Mutations in an antibody Fv designed against a RidA family protein

Target, a RidA family protein from Burkholderiaceae: MSEISRIGARGSRVVKHGNTLYIGGQTATDLDGGITVQARQALEKVDRLLALADSGRTKVLSATLWLKSMSDYQAMNAVWDEWIDQDHPPVRCCGAVEMADPRMLFEVIVTAAI

Starting Fv: VH: EVQLVESGGGLVKPGGSLKLSCTASGFTFSKYAMSWVRQTPEKRLEWVAFINSDGSNSYYPDTVKGRFTISRDNAENTLYLQMSSLKSEDTAIYYCARNEDTTIYYWGLGTTLTVSS VL: DIQMTQSPSSLSASLGGRVTITCKASQDIYDRLAWYQHKPGKGPRLLIHYTSFLVPGIPSRFSGSGSGRDYSFSISNLEPEDVATYYCLQDYYLYSFGAGTKLELK

Predicted starting complex, target first:
Amino acid sequence: MSEISRIGARGSRVVKHGNTLYIGGQTATDLDGGITVQARQALEKVDRLLALADSGRTKVLSATLWLKSMSDYQAMNAVWDEWIDQDHPPVRCCGAVEMADPRMLFEVIVTAAI
Amino acid sequence: EVQLVESGGGLVKPGGSLKLSCTASGFTFSKYAMSWVRQTPEKRLEWVAFINSDGSNSYYPDTVKGRFTISRDNAENTLYLQMSSLKSEDTAIYYCARNEDTTIYYWGLGTTLTVSS
Amino acid sequence: DIQMTQSPSSLSASLGGRVTITCKASQDIYDRLAWYQHKPGKGPRLLIHYTSFLVPGIPSRFSGSGSGRDYSFSISNLEPEDVATYYCLQDYYLYSFGAGTKLELK
Repeated sequence: MSEISRIGARGSRVVKHGNTLYIGGQTATDLDGGITVQARQALEKVDRLLALADSGRTKVLSATLWLKSMSDYQAMNAVWDEWIDQDHPPVRCCGAVEMADPRMLFEVIVTAAI
Repeated sequence: EVQLVESGGGLVKPGGSLKLSCTASGFTFSKYAMSWVRQTPEKRLEWVAFINSDGSNSYYPDTVKGRFTISRDNAENTLYLQMSSLKSEDTAIYYCARNEDTTIYYWGLGTTLTVSS
Repeated sequence: DIQMTQSPSSLSASLGGRVTITCKASQDIYDRLAWYQHKPGKGPRLLIHYTSFLVPGIPSRFSGSGSGRDYSFSISNLEPEDVATYYCLQDYYLYSFGAGTKLELK
């Protein structure tokens, strides 16, 4: 039976099972900023969680991207395209979602290999 | 050096409309989210509107949603609050405030709105 | 919606004394709590943010502490200029203020 391990201080932010990481949704700390600021901060948090589990951007398998408004889609994609490894792009979906806090513009949910 | 100067307050009948302005100086206005906060006659502070730094996102509590509109003109360093369908419970001192690190940081001196028959 | 319960509603204390004001949140706010001083005819002034971090220029006789749902604010060595109303604010989910505490000197 595969071992399940968990990483996080305030509940599970990363769950490891076998060779797969499940990273809970990440949002920016600075909710005062526009989409570029918020997307960069959220992806920086993903980087830190990947590193804690000895993973990295090249091992991201899937990403779900939530936007408050699809009007931010092109600006968000500019941040995303800078962030991903161009030789190892994950599968991806993006949609508009009512966010948990109305100041939030972006949330990213990631699975990754170890 | 940070200065926020509100204007446009006054006496309005119930159901009326009024637009508040806030002129900002001493900082790069377009880099900061802004809020409107009011102090009621009972001395309670109530947040009434938020707008992010580039004006792309704004939000309101249910008490004013649909009646109040926050907007900003980053070229003129000015924040606005358009209020309509005013009620007696909207009587308050209205403060313009600059957000920083997601908190409400610097406040103006306020402008008074009175809604009465 | 996060409700902030601030107590007491008023205080009377002597010069040089110490007072403590509390705020309790209806849920965990993860240290996202600020304290403001408000004097008539002026805008509120931020004293402390993120529970315990003094804003530059605020005297060290002001302090804050707490975690989870329970937060405290203290003023030591009370001075006449400390006569004001004090408010807490959570900014974890939108913005909610405490009801305020009016401080007077005896």

The site consisted mainly of two target loop segments, one around Asp32 and the other running from Asp101 to Leu105, together with Lys68. In the starting design, heavy Ala33, heavy Ser53 and heavy Thr102 met the first segment. Heavy Phe50, heavy Asn57, heavy Tyr59 and light residues 91 to 95 of CDR-L3 met the second, and heavy Asn57 also reached Lys68.

Antibody residues are labelled heavy or light and numbered sequentially along each chain, and residues with neither label belong to the target. All structures and all changes in binding described here came from computation, and none was checked by experiment.

1. Heavy lysine 31 to glutamate, heavy alanine 33 to glycine and heavy threonine 102 to asparagine were together predicted to be beneficial relative to the starting design. In CDR-H3, the asparagine kept the threonine's hydrogen bonds to the backbone of Thr29 and Leu31 and its packing against Leu31, while its own backbone switched hydrogen-bond partners from Asp32 to Arg103. Heavy Gly33 gave up most of the alanine's contact with Asp32, but heavy Phe50 and heavy Asn52 now packed against that aspartate, and heavy Ser53 gained a hydrogen bond to its backbone. Heavy position 31 had no lasting target contact in either form. Removing the alanine's methyl group may have let Asp32 settle against CDR-H2, although no mutation could be credited separately. All three were carried forward in what became the current lead.

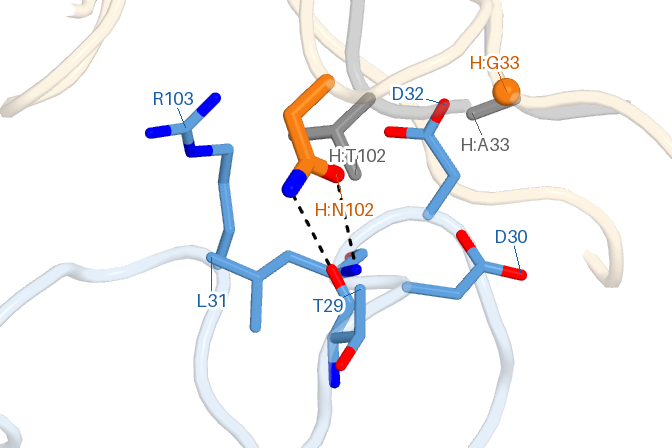
Heavy threonine 102 to asparagine and heavy alanine 33 to glycine, with old side chains in gray, new ones in orange, and target residues including Thr29, Leu31, Asp32 and Arg103 in blue. Here and below, any dashes link polar atoms that lie close in one sampled model; the text goes by what most predictions agree on, which may be fewer bonds.

2. Heavy serine 53 to threonine was predicted to be neutral against the current lead. This CDR-H2 position kept its main-chain hydrogen bond with Asp32, but the side chain exchanged its hydrogen bond for packing against the same residue. Light Leu94 also lost its backbone hydrogen bond to Asp101. The added packing may have offset these losses, and the serine was retained.

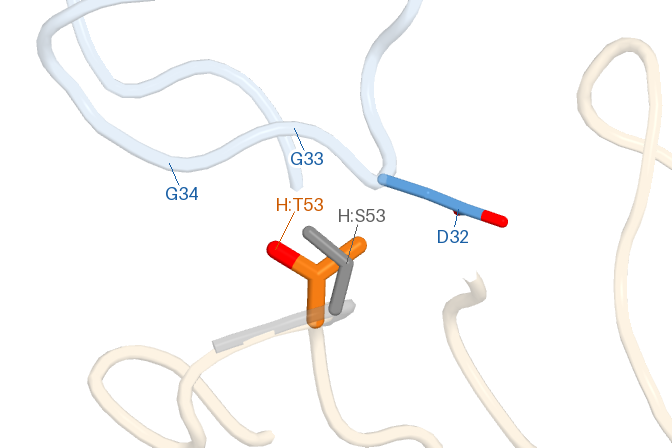
Heavy serine 53 to threonine, beside target Asp32, Gly33 and Gly34.

3. Combining heavy aspartate 54 to asparagine, heavy asparagine 57 to tyrosine and light tyrosine 30 to lysine was predicted to be strongly deleterious. Heavy Asn57 had hydrogen-bonded to Lys68 and the Pro102 backbone. The tyrosine lost both bonds, although it still packed against Lys68 and Leu105, reached Ser69 and hydrogen-bonded to Asp72. In CDR-L1, a ring resting on Arg10 gave way to a like charge, while heavy position 54 stayed marginal. The broken bonds and the charge repulsion were both plausible causes.

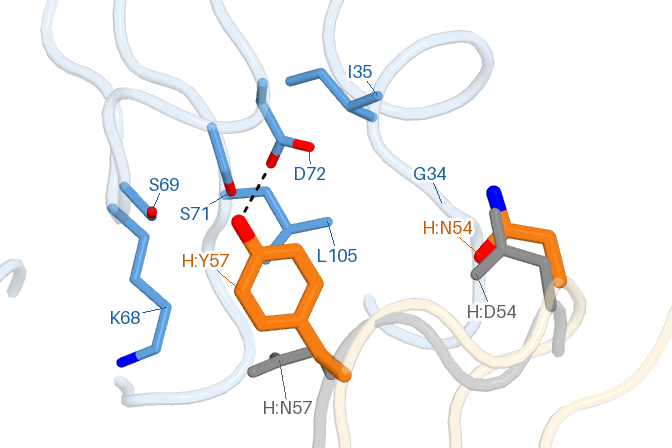
Heavy asparagine 57 to tyrosine and heavy aspartate 54 to asparagine, with target Gly34, Lys68, Asp72 and Leu105.

4. For light tyrosine 93 to lysine, the predicted effect was neutral. The CDR-L3 tyrosine had lain against Ala100, Asp101 and Pro102, whereas the lysine only grazed that loop. Either the ring contributed little, or a positive charge near Asp101 made up for its loss. The mutation was not carried forward.

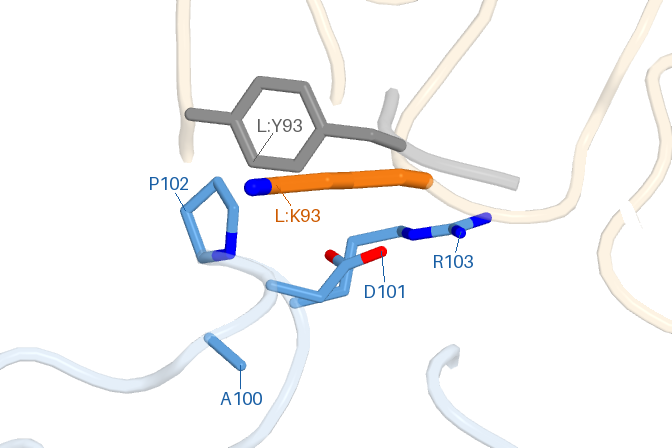
Light tyrosine 93 to lysine, alongside target Ala100 to Arg103.

5. Heavy asparagine 57 to glycine, light aspartate 91 to histidine and light tyrosine 93 to phenylalanine were predicted to be highly deleterious as a set. The variant could not be placed reliably on the target, so its contacts were unknown. Glycine had no side chain to replace the asparagine's links to Lys68, Pro102 and Leu105, and the histidine might have disturbed the backbone hydrogen bond from light position 91 to Arg103. The phenylalanine removed only a hydroxyl group, but the three effects could not be separated.

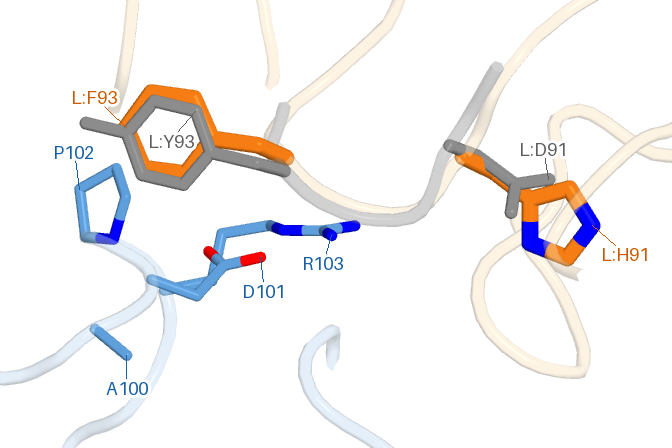
Light tyrosine 93 to phenylalanine and light aspartate 91 to histidine, with target Ala100 to Arg103.

6. On its own, heavy asparagine 102 to leucine was predicted to be strongly deleterious. No dependable model of the complex emerged. Leucine was close to the asparagine in size, but its side chain could not hydrogen-bond to the backbone of Thr29 and Leu31. This suggested that the position needed a polar group, which both threonine and asparagine had supplied.

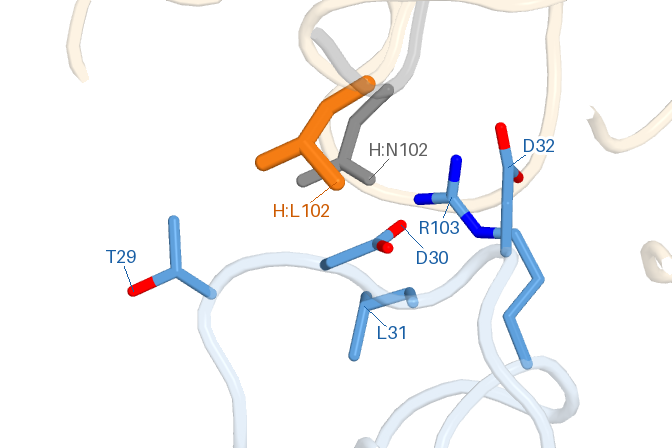
Heavy asparagine 102 to leucine, overlaid on the current lead's pose near target Thr29, Leu31 and Arg103.

7. Light tyrosine 93 to aspartate was predicted to be severely deleterious, and it left the binding mode unresolved. Loss of the ring's packing against Ala100 to Pro102 seemed an insufficient explanation, since lysine had been tolerated here. The likelier problem was a negative charge placed beside Asp101.

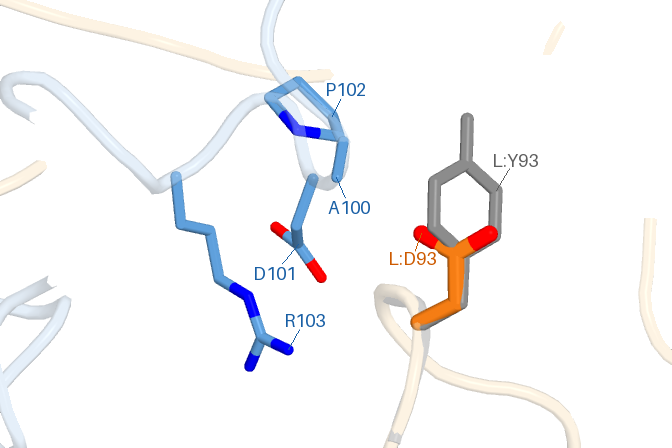
Light tyrosine 93 to aspartate, overlaid on the current lead's pose beside target Ala100 to Arg103.

8. The prediction for light threonine 51 to alanine was neutral. Neither residue made a persistent target contact from this CDR-L2 position, consistent with a side chain outside the interface. The threonine stayed.

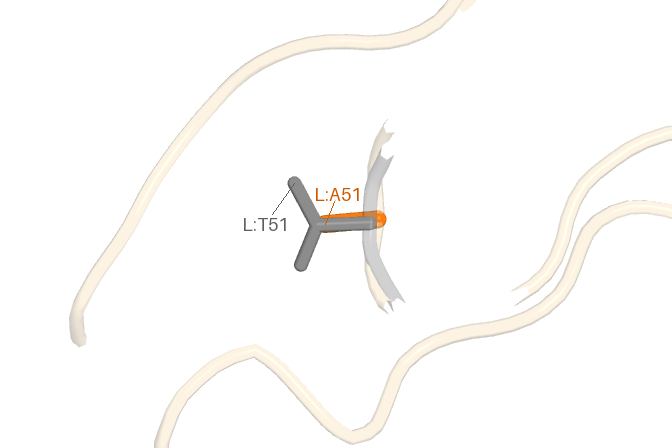
Light threonine 51 to alanine, with no target residue near enough to be drawn.

9. Changing heavy asparagine 57 to methionine was predicted to be strongly deleterious. The variant had no trustworthy docked arrangement. Methionine could in principle have packed against Leu105, but it lacked the amide that had bonded to Lys68 and the Pro102 backbone. This single mutation pointed to a need for those polar links, in agreement with the combinations containing tyrosine or glycine here.

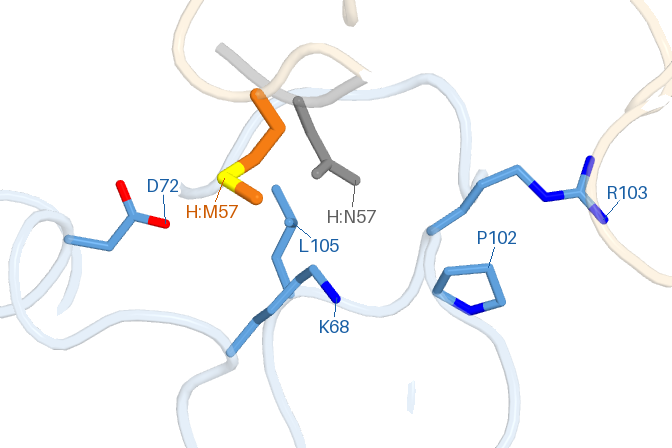
Heavy asparagine 57 to methionine, with target Lys68, Pro102 and Leu105.

10. Together, heavy serine 53 to threonine, light tyrosine 92 to asparagine and light tyrosine 93 to lysine were predicted to be neutral. The threonine again traded a side-chain hydrogen bond for packing against Asp32. Light position 92 lost its backbone hydrogen bond to Arg103, and both new CDR-L3 residues only brushed the target, while light Leu94 gained packing against Arg103. The two rings therefore appeared replaceable in this setting, but none of the mutations was adopted.

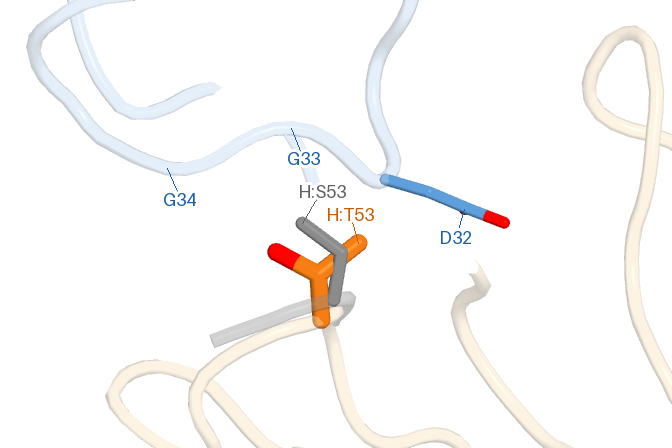
Heavy serine 53 to threonine, next to target Asp32 to Gly34.

11. Heavy glycine 33 to tyrosine, heavy phenylalanine 50 to tyrosine and heavy serine 53 to arginine were jointly predicted to be highly deleterious. The complex could not be modelled with confidence. In the current lead, all three positions lay around Asp32, and the phenylalanine also contacted Arg103. Each mutation added bulk, so crowding was a reasonable explanation, though it could not be assigned to one position.

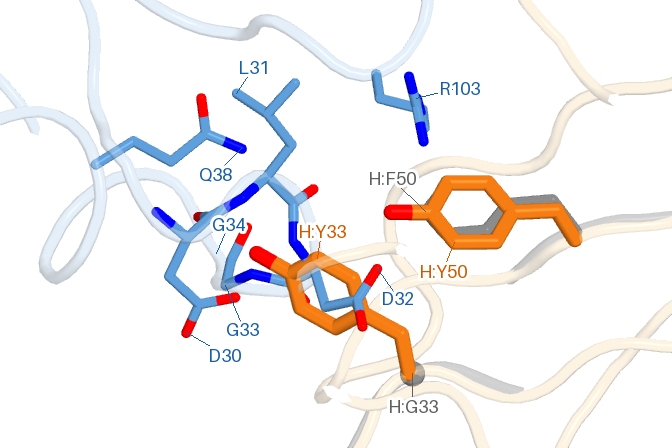
Heavy phenylalanine 50 to tyrosine and heavy glycine 33 to tyrosine, overlaid on the current lead's pose with target Asp30 to Gly34 and Arg103.

12. A trial of heavy serine 56 to aspartate, light tyrosine 30 to arginine and light tyrosine 93 to phenylalanine was predicted to be deleterious. The serine had only skimmed Gly34, whereas the aspartate sat near the acidic Asp72. The arginine replaced packing against Arg10 with a second pairing of like charges. The phenylalanine kept contact with Asp101 and Pro102 but no longer packed against Ala100. Elsewhere, heavy Asn52 lost its packing, and heavy Asn102 and light Leu94 lost the hydrogen bonds made by their backbones. Repulsion at either charged pair may have unsettled the interface.

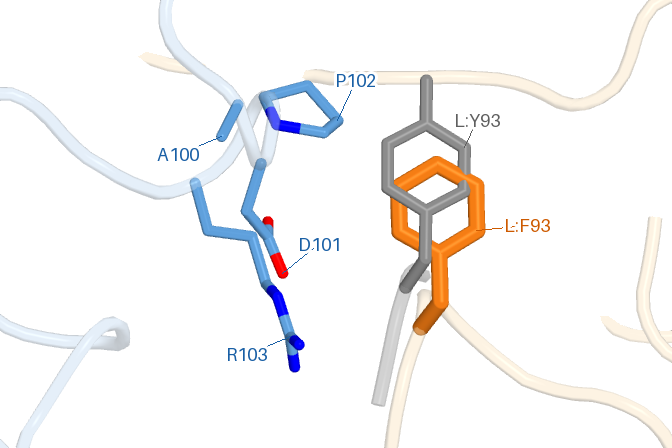
Light tyrosine 93 to phenylalanine, beside target Ala100 to Arg103.

13. Heavy serine 53 to asparagine, heavy serine 58 to isoleucine and heavy asparagine 102 to phenylalanine were predicted to be strongly deleterious in combination. No reliable bound structure was obtained. As with leucine, losing the side-chain hydrogen bonds from heavy position 102 to Thr29 and Leu31 could have been enough. Altering heavy Ser53, which had bonded to Asp32, or heavy Ser58, which had scarcely reached Lys68, may also have contributed.

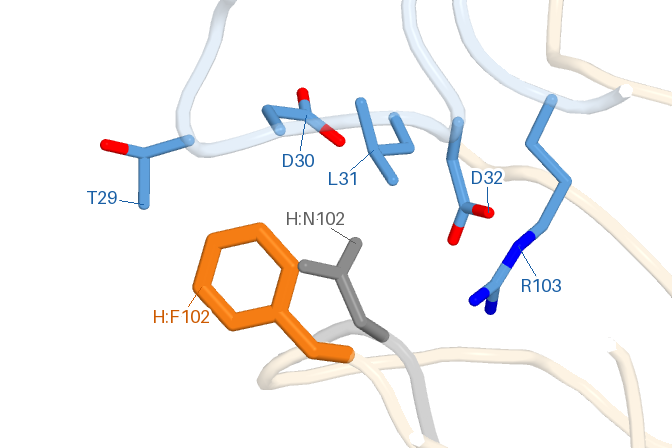
Heavy asparagine 102 to phenylalanine, overlaid on the current lead's pose near target Thr29 to Asp32 and Arg103.

14. The single mutation of heavy asparagine 102 to tyrosine was predicted to be severely deleterious. The Fv's placement on the target became uncertain. Although tyrosine offered a hydroxyl, it sat at the far end of a large ring, probably too far out to reproduce the asparagine's bonds to Thr29 and Leu31. Compact size thus seemed to matter along with polarity.

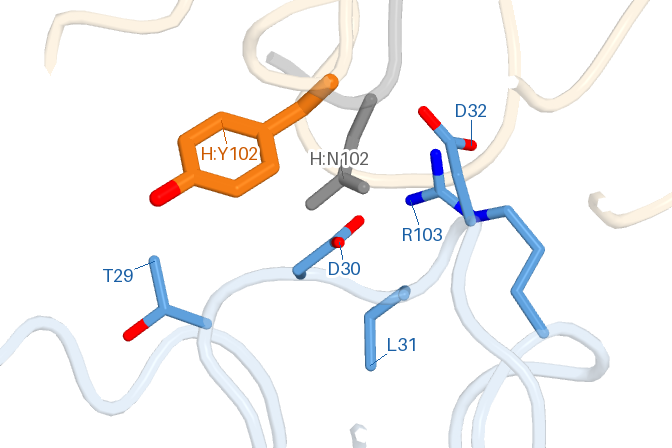
Heavy asparagine 102 to tyrosine, with target Thr29 to Asp32 and Arg103.

15. When heavy phenylalanine 50 to leucine, heavy asparagine 52 to phenylalanine and heavy asparagine 99 to leucine were combined, the result was predicted to be highly deleterious. The new contacts could not be established. Previously, heavy Phe50 had packed against both Asp32 and Arg103, heavy Asn52 had rested on Asp32, and heavy Asn99 had lightly touched it. Replacing two amides with hydrophobic groups may have left the aspartate in poor surroundings, and removing the ring may have weakened the bridge between the target loops.

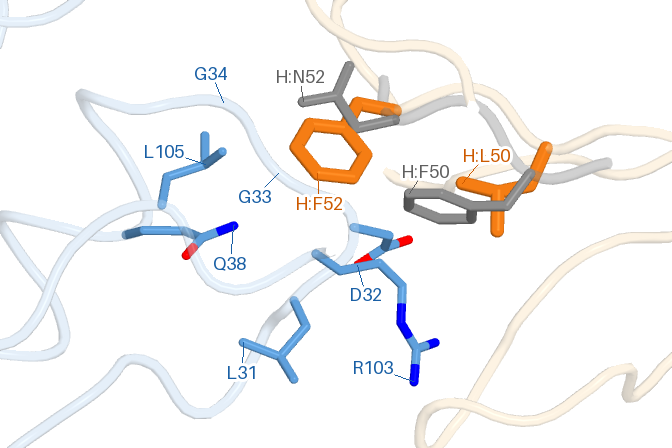
Heavy asparagine 52 to phenylalanine and heavy phenylalanine 50 to leucine, with target Leu31 to Gly34, Arg103 and Leu105.

16. Heavy tyrosine 59 to leucine was predicted to be beneficial. The CDR-H2 tyrosine had packed against Pro102, and the leucine kept that contact while adding Arg103. A branched aliphatic side chain may have fitted the proline ring and the arginine's hydrocarbon stem better than a flat aromatic one. The gain came despite the loss of the backbone hydrogen bond from light Leu94 to Asp101, and this variant became the current lead.

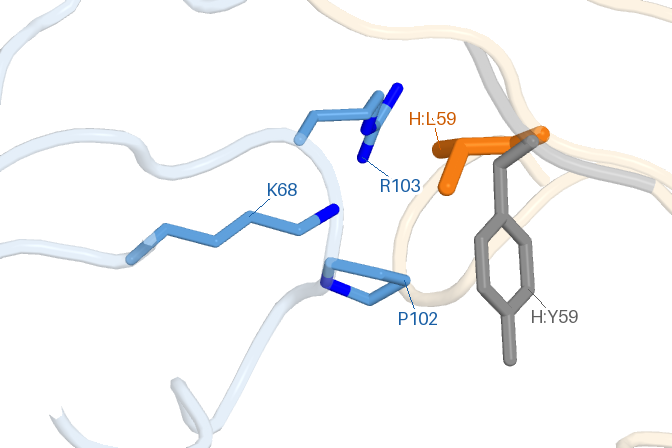
Heavy tyrosine 59 to leucine, beside target Lys68, Pro102 and Arg103.

17. Heavy glycine 33 to arginine, heavy asparagine 99 to arginine and light tyrosine 30 to tryptophan were predicted to be strongly deleterious when added to the current lead. Modelling gave no convincing complex. Both heavy positions had been in faint contact with Asp32, as light Tyr30 had been with Arg10. The arginines complemented the aspartate in charge but may have been too large for the space beside it, and the tryptophan's share was unknown.

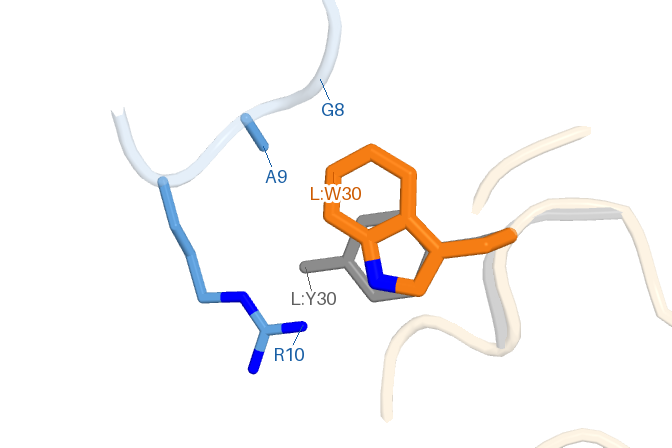
Light tyrosine 30 to tryptophan, overlaid on the current lead's pose near target Gly8, Ala9 and Arg10.

18. Alone, heavy glycine 33 to arginine was predicted to be highly deleterious, with no well-defined binding mode. Alanine and glycine had both been accommodated next to Asp32, whereas every variant with tyrosine or arginine at this CDR-H1 position fared poorly. Limited room probably outweighed any attraction between the charges.

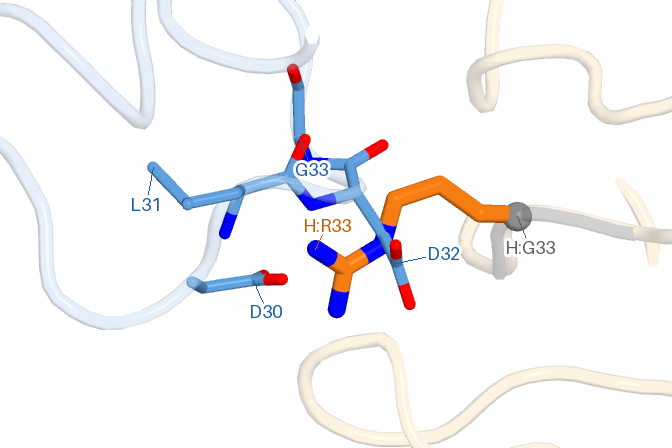
Heavy glycine 33 to arginine, overlaid on the current lead's pose beside target Asp30 to Gly33.

The best design overall came from trial 16. It carried heavy lysine 31 to glutamate, heavy alanine 33 to glycine, heavy tyrosine 59 to leucine and heavy threonine 102 to asparagine, with the light chain unchanged. Together these were predicted to be strongly beneficial relative to the start, although confidence in the modelled interface was moderate.

Final Fv: VH: EVQLVESGGGLVKPGGSLKLSCTASGFTFSEYGMSWVRQTPEKRLEWVAFINSDGSNSLYPDTVKGRFTISRDNAENTLYLQMSSLKSEDTAIYYCARNEDNTIYYWGLGTTLTVSS VL: DIQMTQSPSSLSASLGGRVTITCKASQDIYDRLAWYQHKPGKGPRLLIHYTSFLVPGIPSRFSGSGSGRDYSFSISNLEPEDVATYYCLQDYYLYSFGAGTKLELK

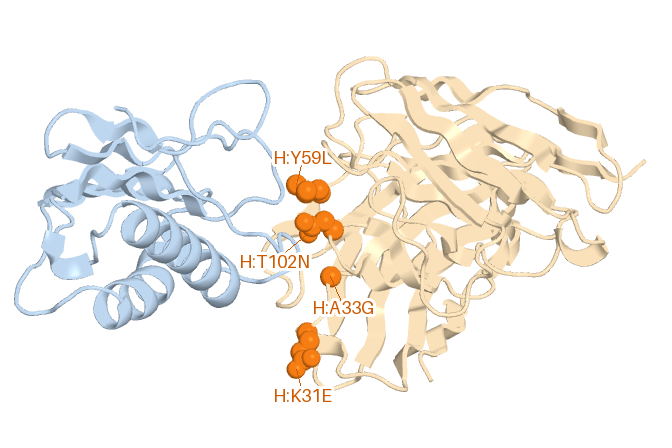
The whole final complex, with the target in pale blue, the Fv in pale orange and the side chains that differ from the start as orange spheres.

The predictions favored a binder that held both target loops with compact polar residues and close packing. The clearest preferences were for a small hydrogen-bonding side chain at heavy position 102, facing the backbone of Thr29 and Leu31, and for asparagine at heavy position 57, linking Lys68 and Pro102. Around Asp32, the favored arrangement had a very small residue at heavy position 33 and serine or threonine at heavy position 53. It also retained heavy Phe50 and heavy Asn52, though neither was tested alone. Against Pro102 and Arg103, leucine was preferred to tyrosine at heavy position 59. CDR-L3 held Arg103 through backbone hydrogen bonds and light Tyr95, and it tolerated some side-chain changes at light positions 92 and 93.

The predictions disfavored bulk beside Asp32, hydrophobic or aromatic replacements for heavy Asn57 and heavy Asn102, and an acidic residue at light position 93 near Asp101. Positive charge near Arg10 and negative charge near Asp72 also appeared unfavorable, although that evidence came only from combined mutations.